The target was a nucleotide modification associated domain-containing protein from Gimesia sp.

Target sequence: MAKNGEIVKIIESGYPVMMERFSDITKEQYDLFCRKQYDYGCGNITLGGDLDNDEDRMFALTALVIRMNDKVNRLKNIIVKHRGENAVEDETYMDAFKDLSVYGVIAQLVAEKVWGK

Starting minibinder: DDDEDEEEDEDDSEGNRRRIFRVLLAMFDRQVRTIREMYKDGTISKREFEAMLRQIRKLKRMLYRMFQ

In silico complex, binder last:
């Protein structure tokens, strides 16, 4: 929408460093997705299911929720329980955040029935 | 002296949790049967079948942690 496009420009102008980094993160997210897709293929998400079948699609989404919950639990351990840890632990929690961001996109692709198409 | 026996709703939160866990495990058991049949009928290779089983095992471990 034209109004939304103007809002985007306002935000980019007001927060140039943040929005440039946001753009780079989304490109890195796309790259991470492509590497994982190349390595794992579509079967890692569908696990034999047919996403046109409602039950199979809900199974794939359920599996994604389980994976995301495990990442959140890892973040709770790293950030909440081990506050003030060294830079090595900082790198560890960043991997969980990166995985979560990609899982969110995959869930949309599954829900929309376009995964693997 | 108004002695109405008010049965507490035995909302067994642990029982509901166990029920949900069993339902989710059954979904995984169904999926294992599905991929086993796909392997038997040649729809997927042995390598693909084993990879899917590894993922299902990982997911079941995560599910167990989720319901601890």
């Amino acid at each position: 929408m034209a109004k939304n496009g103007e809002i985007v420009k306002i935000i980019e102008s007001g927060y140039p460093v943040m929005m440039e980094r946001f753009s780079d993160i989304t490109k890195e997210q796309y790259d991470l997705f492509c590497r994982k897709q190349y390595d794992y293929g579509c079967g890692n998400i569908t696990l034999g299911g047919d996403l046109d079948n409602d039950e199979d699609r809900m199974f794939a989404l359920t599996a994604l929720v389980i994976r995301m919950n495990d990442k959140v639990n890892r973040l709770k351990n790293i950030i909440v329980k081990h506050r003030g840890e060294n830079a090595v632990e900082d790198e560890t929690y960043m991997d969980a955040f990166k995985d979560l961001s990609v899982y969110g996109v995959i869930a949309q692709l599954v829900a929309e029935k376009v995964w693997g198409k | 002296d108004d002695d109405e026996d008010e049965e507490e709703d035995e909302d067994d939160s642990e029982g509901n949790r166990r029920r949900i866990f069993r339902v989710l495990l059954a979904m995984f058991d169904r999926q294992v049967r599905t991929i086993r049949e796909m392997y038997k009928d040649g729809t997927i290779s042995k390598r693909e079948f084993e990879a899917m089983l590894r993922q299902i095992r990982k997911l079941k471990r995560m599910l167990y942690r989720m319901f601890q």

All structures and outcomes were predicted computationally, not measured by experiment.

## Design 1

F28M+M62V was strongly disfavored by the calculation. In the starting binder, Phe28 on helix 1 lay against target Phe59 and Ile66, while Met62 on helix 2 touched target Ile66, Arg67 and Asp70. The mutant could not be placed reliably on the target, perhaps because both side chains had shrunk. The starting sequence remained the working design.

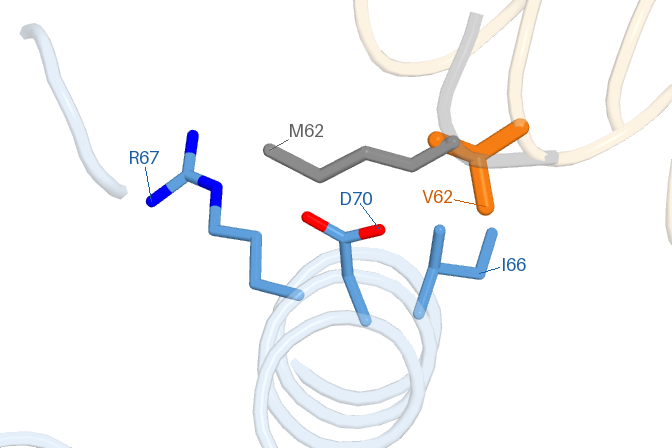
M62V, with the old side chain in gray, the new in orange, and target Ile66, Arg67 and Asp70 in blue. Throughout, dashed lines are the polar contacts of just the one model drawn; the text follows the consensus of the predictions, so the two can differ.

## Design 2

M62R underperformed in silico and was dropped. Arginine still touched target Ile66 and Asp70 and added a salt bridge to the latter, but lost methionine's contact with target Arg67. That neighboring positive charge may have offset the new attraction.

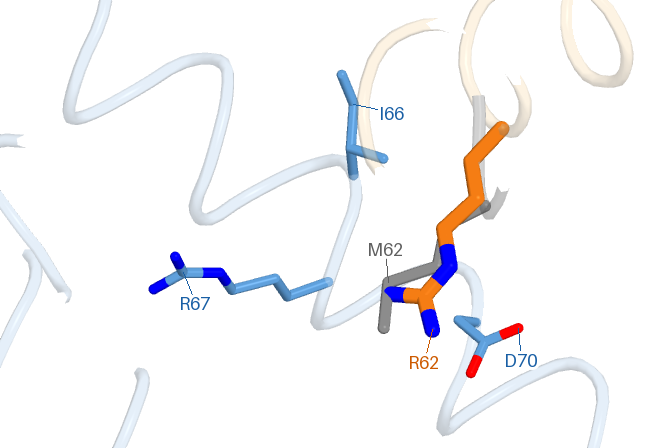
M62R beside target Ile66, Arg67 and Asp70.

## Design 3

With F28Y+M52I, the modelled interface deteriorated sharply. The pair added a hydroxyl to the binder's Phe28 ring and put a branched side chain in place of Met52, which had rested on target Gly48. No dependable binding arrangement emerged to explain the loss, and neither mutation was kept.

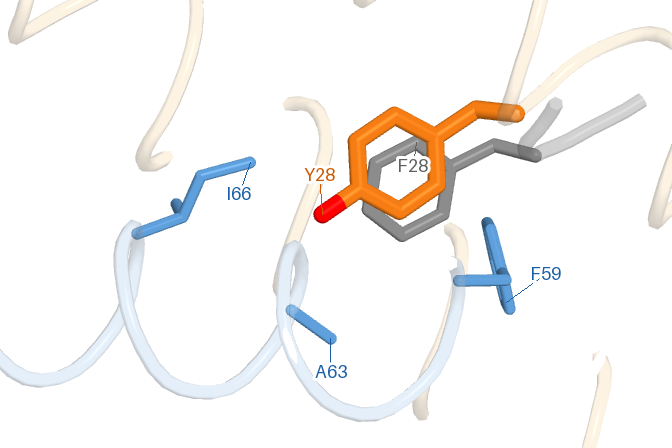
F28Y with target Phe59, Ala63 and Ile66.

## Design 4

I35F+M62Q was predicted to destabilize the complex severely and was discarded. Binder Ile35, which only grazed target Leu47 and Gly48, became bulkier, while the packing residue Met62 became polar. The binder's placement was too uncertain to reveal new contacts.

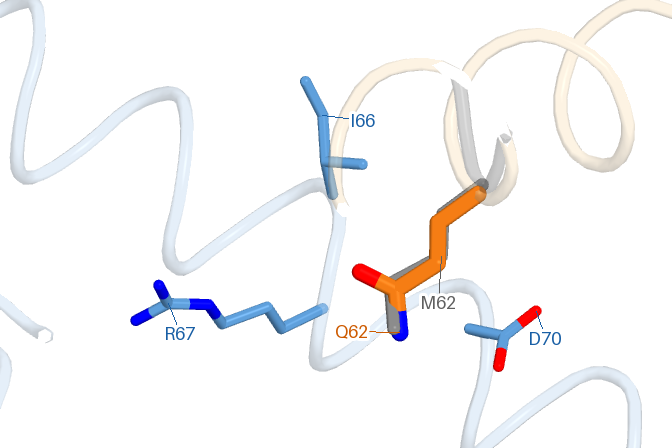
M62Q near target Ile66, Arg67 and Asp70.

## Design 5

T34K+M38Q improved the modelled interface and became the working design. On the binder's helix 1, Thr34 had lacked a stable partner, whereas the longer, positive lysine formed a salt bridge with target Asp56. Binder Gln38 preserved methionine's packing against target Gly48 and added a hydrogen bond to that loop residue's backbone. Either mutation, or both, could have supplied the gain.

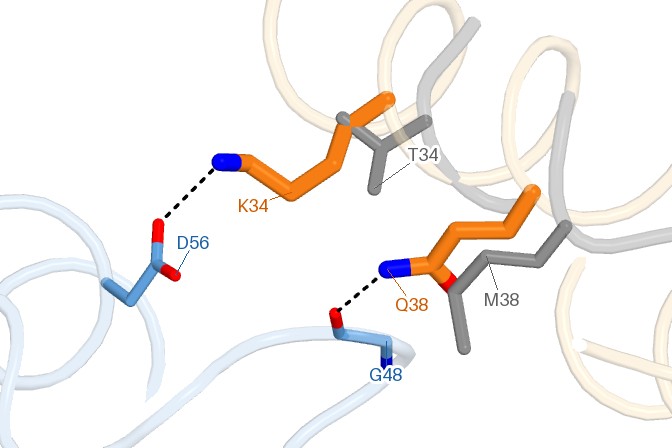
T34K+M38Q with target Gly48 and Asp56.

## Design 6

The calculation disfavored M52F+L63K, so it was not retained. Binder Phe52 extended methionine's contacts from target Leu47 and Gly48 to Gly43. Binder Lys63 still touched target Ile66, as leucine had, but a charge against that hydrophobic side chain may have outweighed any added packing.

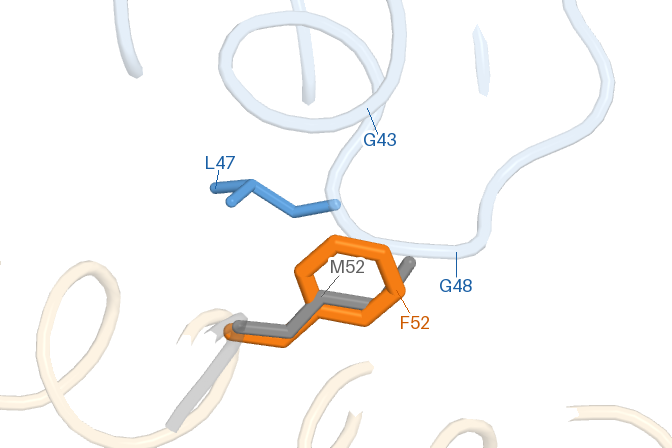
M52F beside target Gly43, Leu47 and Gly48.

## Design 7

K34I+Q55I left the modelled interface about as favorable as before and was not adopted. Binder position 34 lost its salt bridge to target Asp56. Position 55 kept touching target Leu47 but gave up packing with Asn44 and a hydrogen bond to Arg67. The contacts did not explain why these losses cost so little.

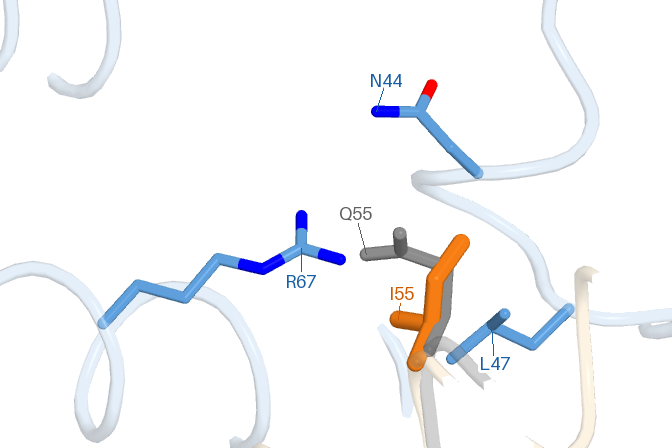
Q55I with target Asn44, Leu47 and Arg67.

## Design 8

F28Y+I35M underperformed by a wide margin in silico and was rejected. No trustworthy model of the complex resulted. A hydroxyl may have been unwelcome where binder Phe28 met hydrophobic target Phe59 and Ile66, although replacing binder Ile35, near target Leu47 and Gly48, could also have contributed.

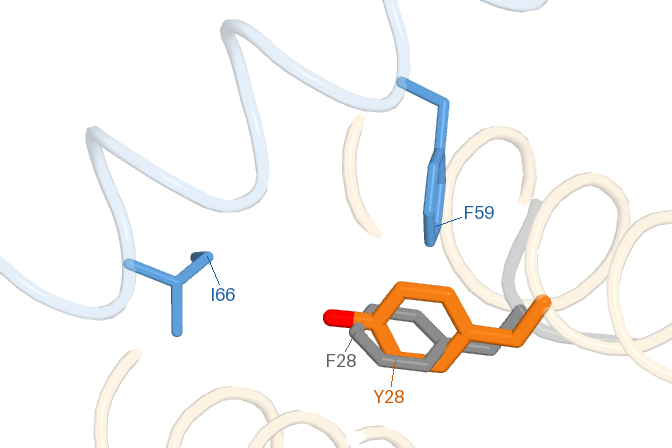
F28Y near target Phe59 and Ile66.

## Design 9

Q31R+D41E was predicted to stabilize the complex, and both mutations entered the working design. Binder Gln31 had hydrogen-bonded to the backbone of target Leu47 and touched Phe59. Arginine packed against both residues and formed a salt bridge with target Asp56, a suitable use of its long stem and charged tip. Binder position 41 had no persistent contact before or after, making Q31R the likelier, though unproven, contributor.

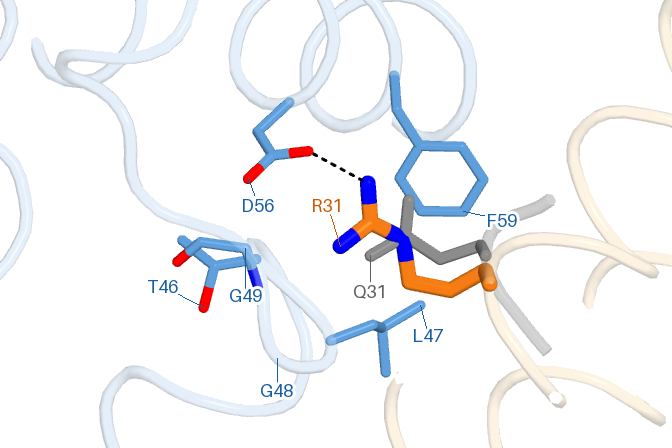
Q31R among target Leu47, Gly48, Asp56 and Phe59.

## Design 10

D5T+R31H made essentially no difference in silico, so the working design stood. Binder His31 retained contact with target Phe59 and hydrogen-bonded to the Leu47 backbone, but lacked arginine's bridge to Asp56. New packing of binder Met52 on target Gly43 and binder Ile56 on target Leu47 may have compensated. Position 5, in a binder loop, had no regular target partner either way.

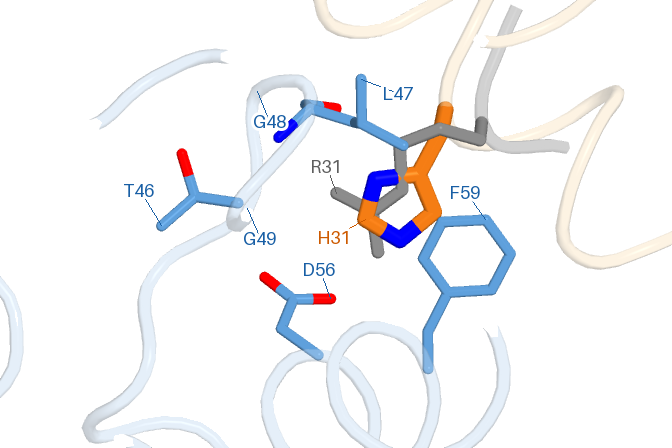
R31H with target Leu47, Gly48, Asp56 and Phe59.

## Design 11

R31Q+M66N was disfavored by the calculation and set aside. Binder Gln31 exchanged the salt bridge to target Asp56 for a backbone hydrogen bond to Leu47. Binder Met66 had touched target Asn69, whereas asparagine hydrogen-bonded to target Asp70 and Asn73. Binder Leu63 also lost contact with target Ile66, and the added hydrogen bonds apparently did not repay these losses.

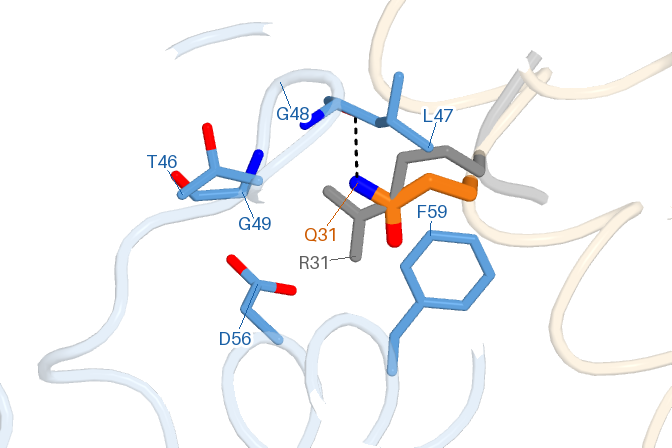
R31Q near target Leu47, Gly48, Asp56 and Phe59.

## Design 12

After F28Y+K34R, the modelled interface deteriorated, and the pair was dropped. Binder Tyr28 still lay against target Phe59 and Ile66, binder Arg34 maintained the bridge to target Asp56, and binder Arg31 even gained hydrogen bonds to the target backbone. The contacts offered no clear cause, though the cost of burying tyrosine's hydroxyl would fit all the F28Y results.

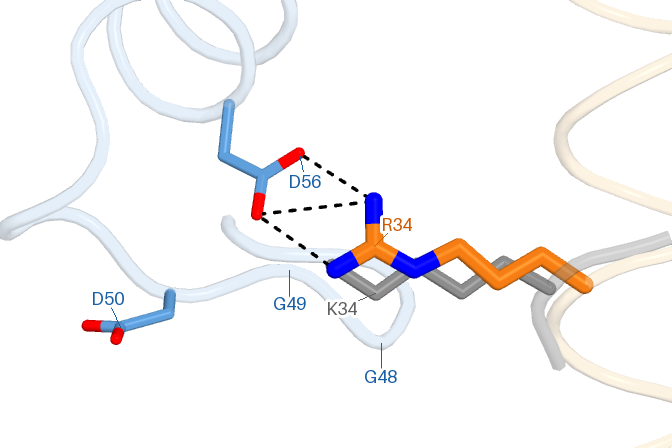
K34R beside target Gly48, Gly49, Asp50 and Asp56.

## Design 13

L63Y was predicted to destabilize the complex greatly and was not kept. Tyrosine touched target Ile66, as leucine had, so no lost partner accounted for the result. Its large, polar-tipped ring probably fitted poorly in a space suited to an aliphatic side chain.

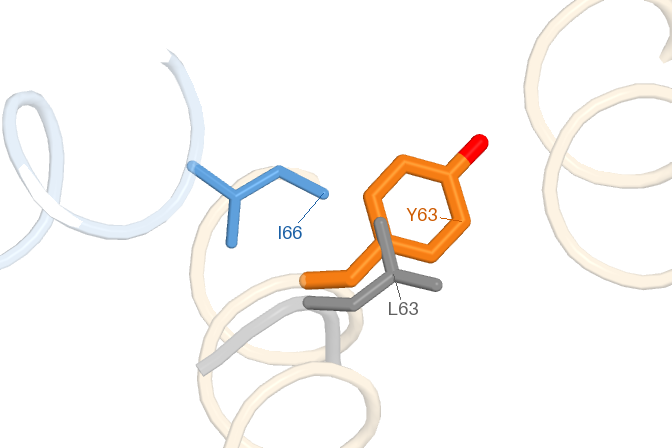
L63Y with target Ile66.

## Design 14

M52Y outperformed the working design in silico and replaced it. Tyrosine kept methionine's contacts with target Leu47 and Gly48 and also reached Gly43. Glycines leave the backbone exposed, plausibly offering a good seat for a flat ring. Elsewhere, binder Lys34 gained a salt bridge to target Glu55, binder Ile56 met target Leu47, and binder Arg31 switched from packing on that leucine to hydrogen-bonding with its backbone.

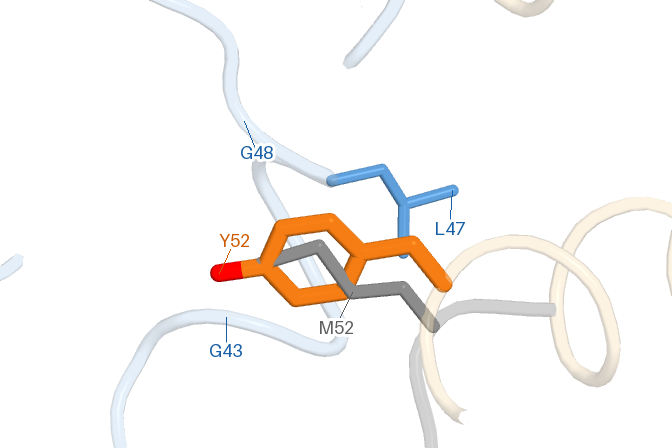
M52Y near target Gly43, Leu47 and Gly48.

## Design 15

R30Q+M66R underperformed in silico and was discarded. At binder position 30, a salt bridge to target Glu55 became a hydrogen bond. At binder position 66, arginine touched target Asn73 instead of methionine's partners, Ile66 and Asn69. Binder Lys58 also came close to target Arg67, adding possible charge repulsion.

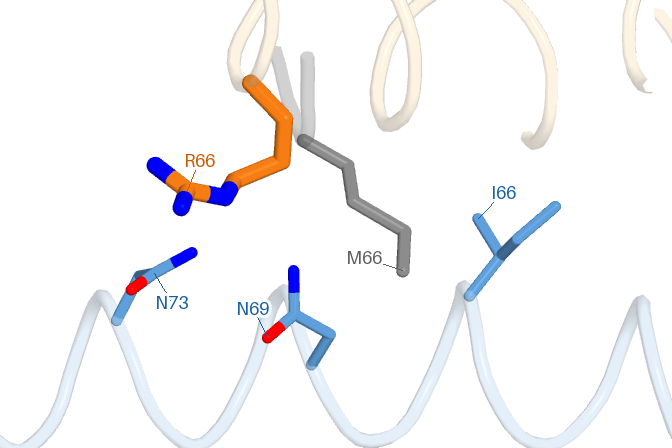
M66R with target Ile66, Asn69 and Asn73.

## Design 16

The calculation disfavored R31Q+Y52W, leaving the working design unchanged. Tryptophan covered the same target residues as tyrosine, but binder position 31 lost its bridge to target Asp56, and binder Lys34 its bridge to target Glu55. Weaker charge pairing may have mattered, although binder Arg30 picked up target Asp56 and the larger ring was not tested alone.

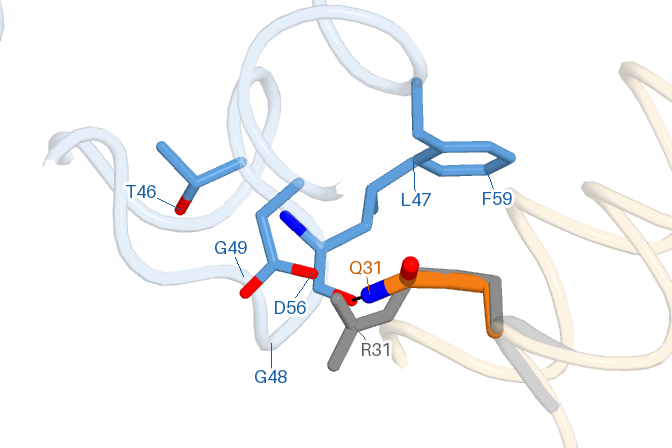
R31Q beside target Leu47, Gly48, Asp56 and Phe59.

## Design 17

Y39F was predicted to leave the stability of the complex about the same and was not carried forward. Neither ring at this helix 1 position made lasting contact with the target, consistent with the hydroxyl being dispensable.

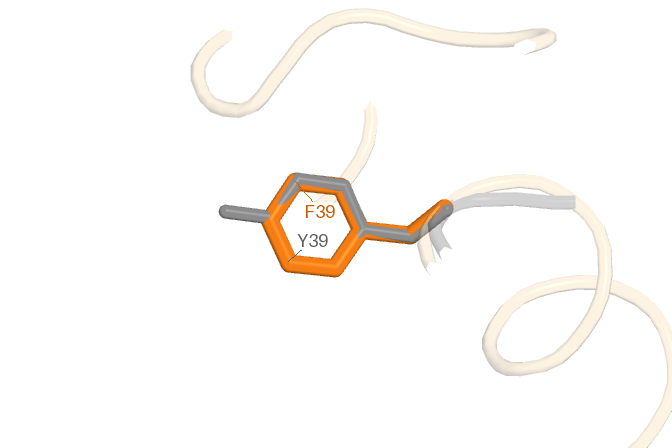
Y39F, with no target residue near enough to be drawn.

## Design 18

With L63N, the modelled interface deteriorated dramatically, so leucine stayed. Asparagine still touched target Ile66, but binder Ile56 lost its packing against target Leu47 and Phe59. A small polar amide was presumably a poor substitute for leucine on this hydrophobic surface.

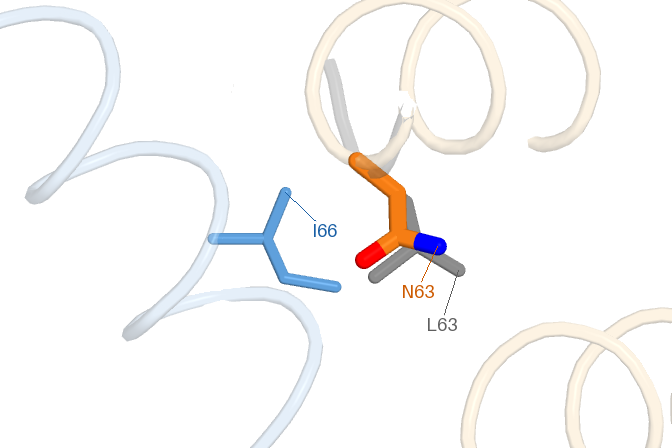
L63N beside target Ile66.

## Design 19

Q38F+R65E was predicted to destabilize the complex and was rejected. Binder Phe38 rested on target Gly48 without glutamine's hydrogen bond to the backbone. Binder Glu65 replaced a salt bridge to target Asp70 with a pair of neighboring negative charges. Either change could explain the decline.

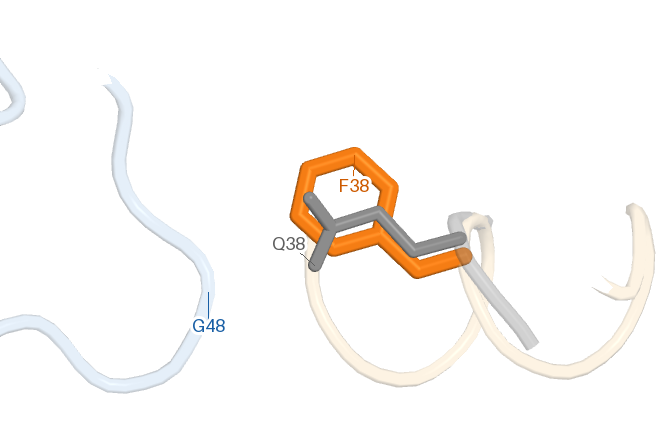
Q38F with target Gly48.

## The resulting binder

The best design carried Q31R+T34K+M38Q+D41E+M52Y and far outperformed the starting binder in silico, with a confidently modelled interface.

Final sequence: DDDEDEEEDEDDSEGNRRRIFRVLLAMFDRRVRKIREQYKEGTISKREFEAYLRQIRKLKRMLYRMFQ

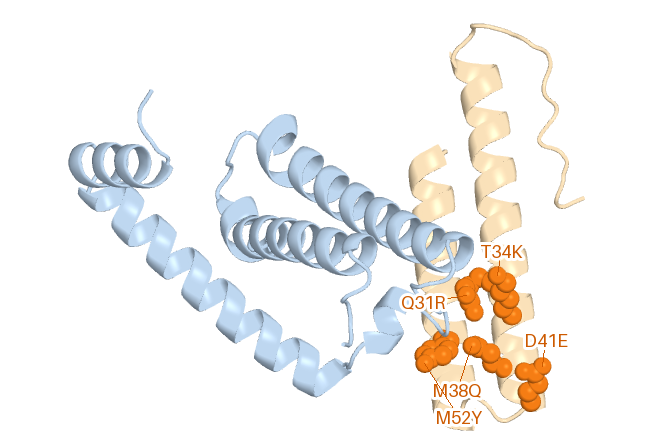
The whole final complex, with the target in pale blue, the binder in pale orange and side chains changed from the start as orange spheres.

The predictions favored a hydrophobic center, with binder Met27, Phe28, Ile56, Leu59, Met62, Leu63 and Met66 covering the target helix around Phe59 and Ile66. Single mutations supported leucine over tyrosine or asparagine at binder position 63, and methionine over arginine at 62. Every replacement of binder Phe28 also fared worse, though always alongside another mutation.

Around target Gly43, Leu47 and Gly48, the calculations favored tyrosine at binder position 52 and, less certainly, a hydrogen-bonding glutamine at 38. Opposite the target's acidic Glu55, Asp56 and Asp70, they favored a binder bearing positive Arg30, Arg31, Lys34 and Arg65, although paired mutations including His31 or Ile34 performed comparably. The predictions argued against polar or oversized side chains facing target Ile66 and, more tentatively, against a negative charge beside target Asp70.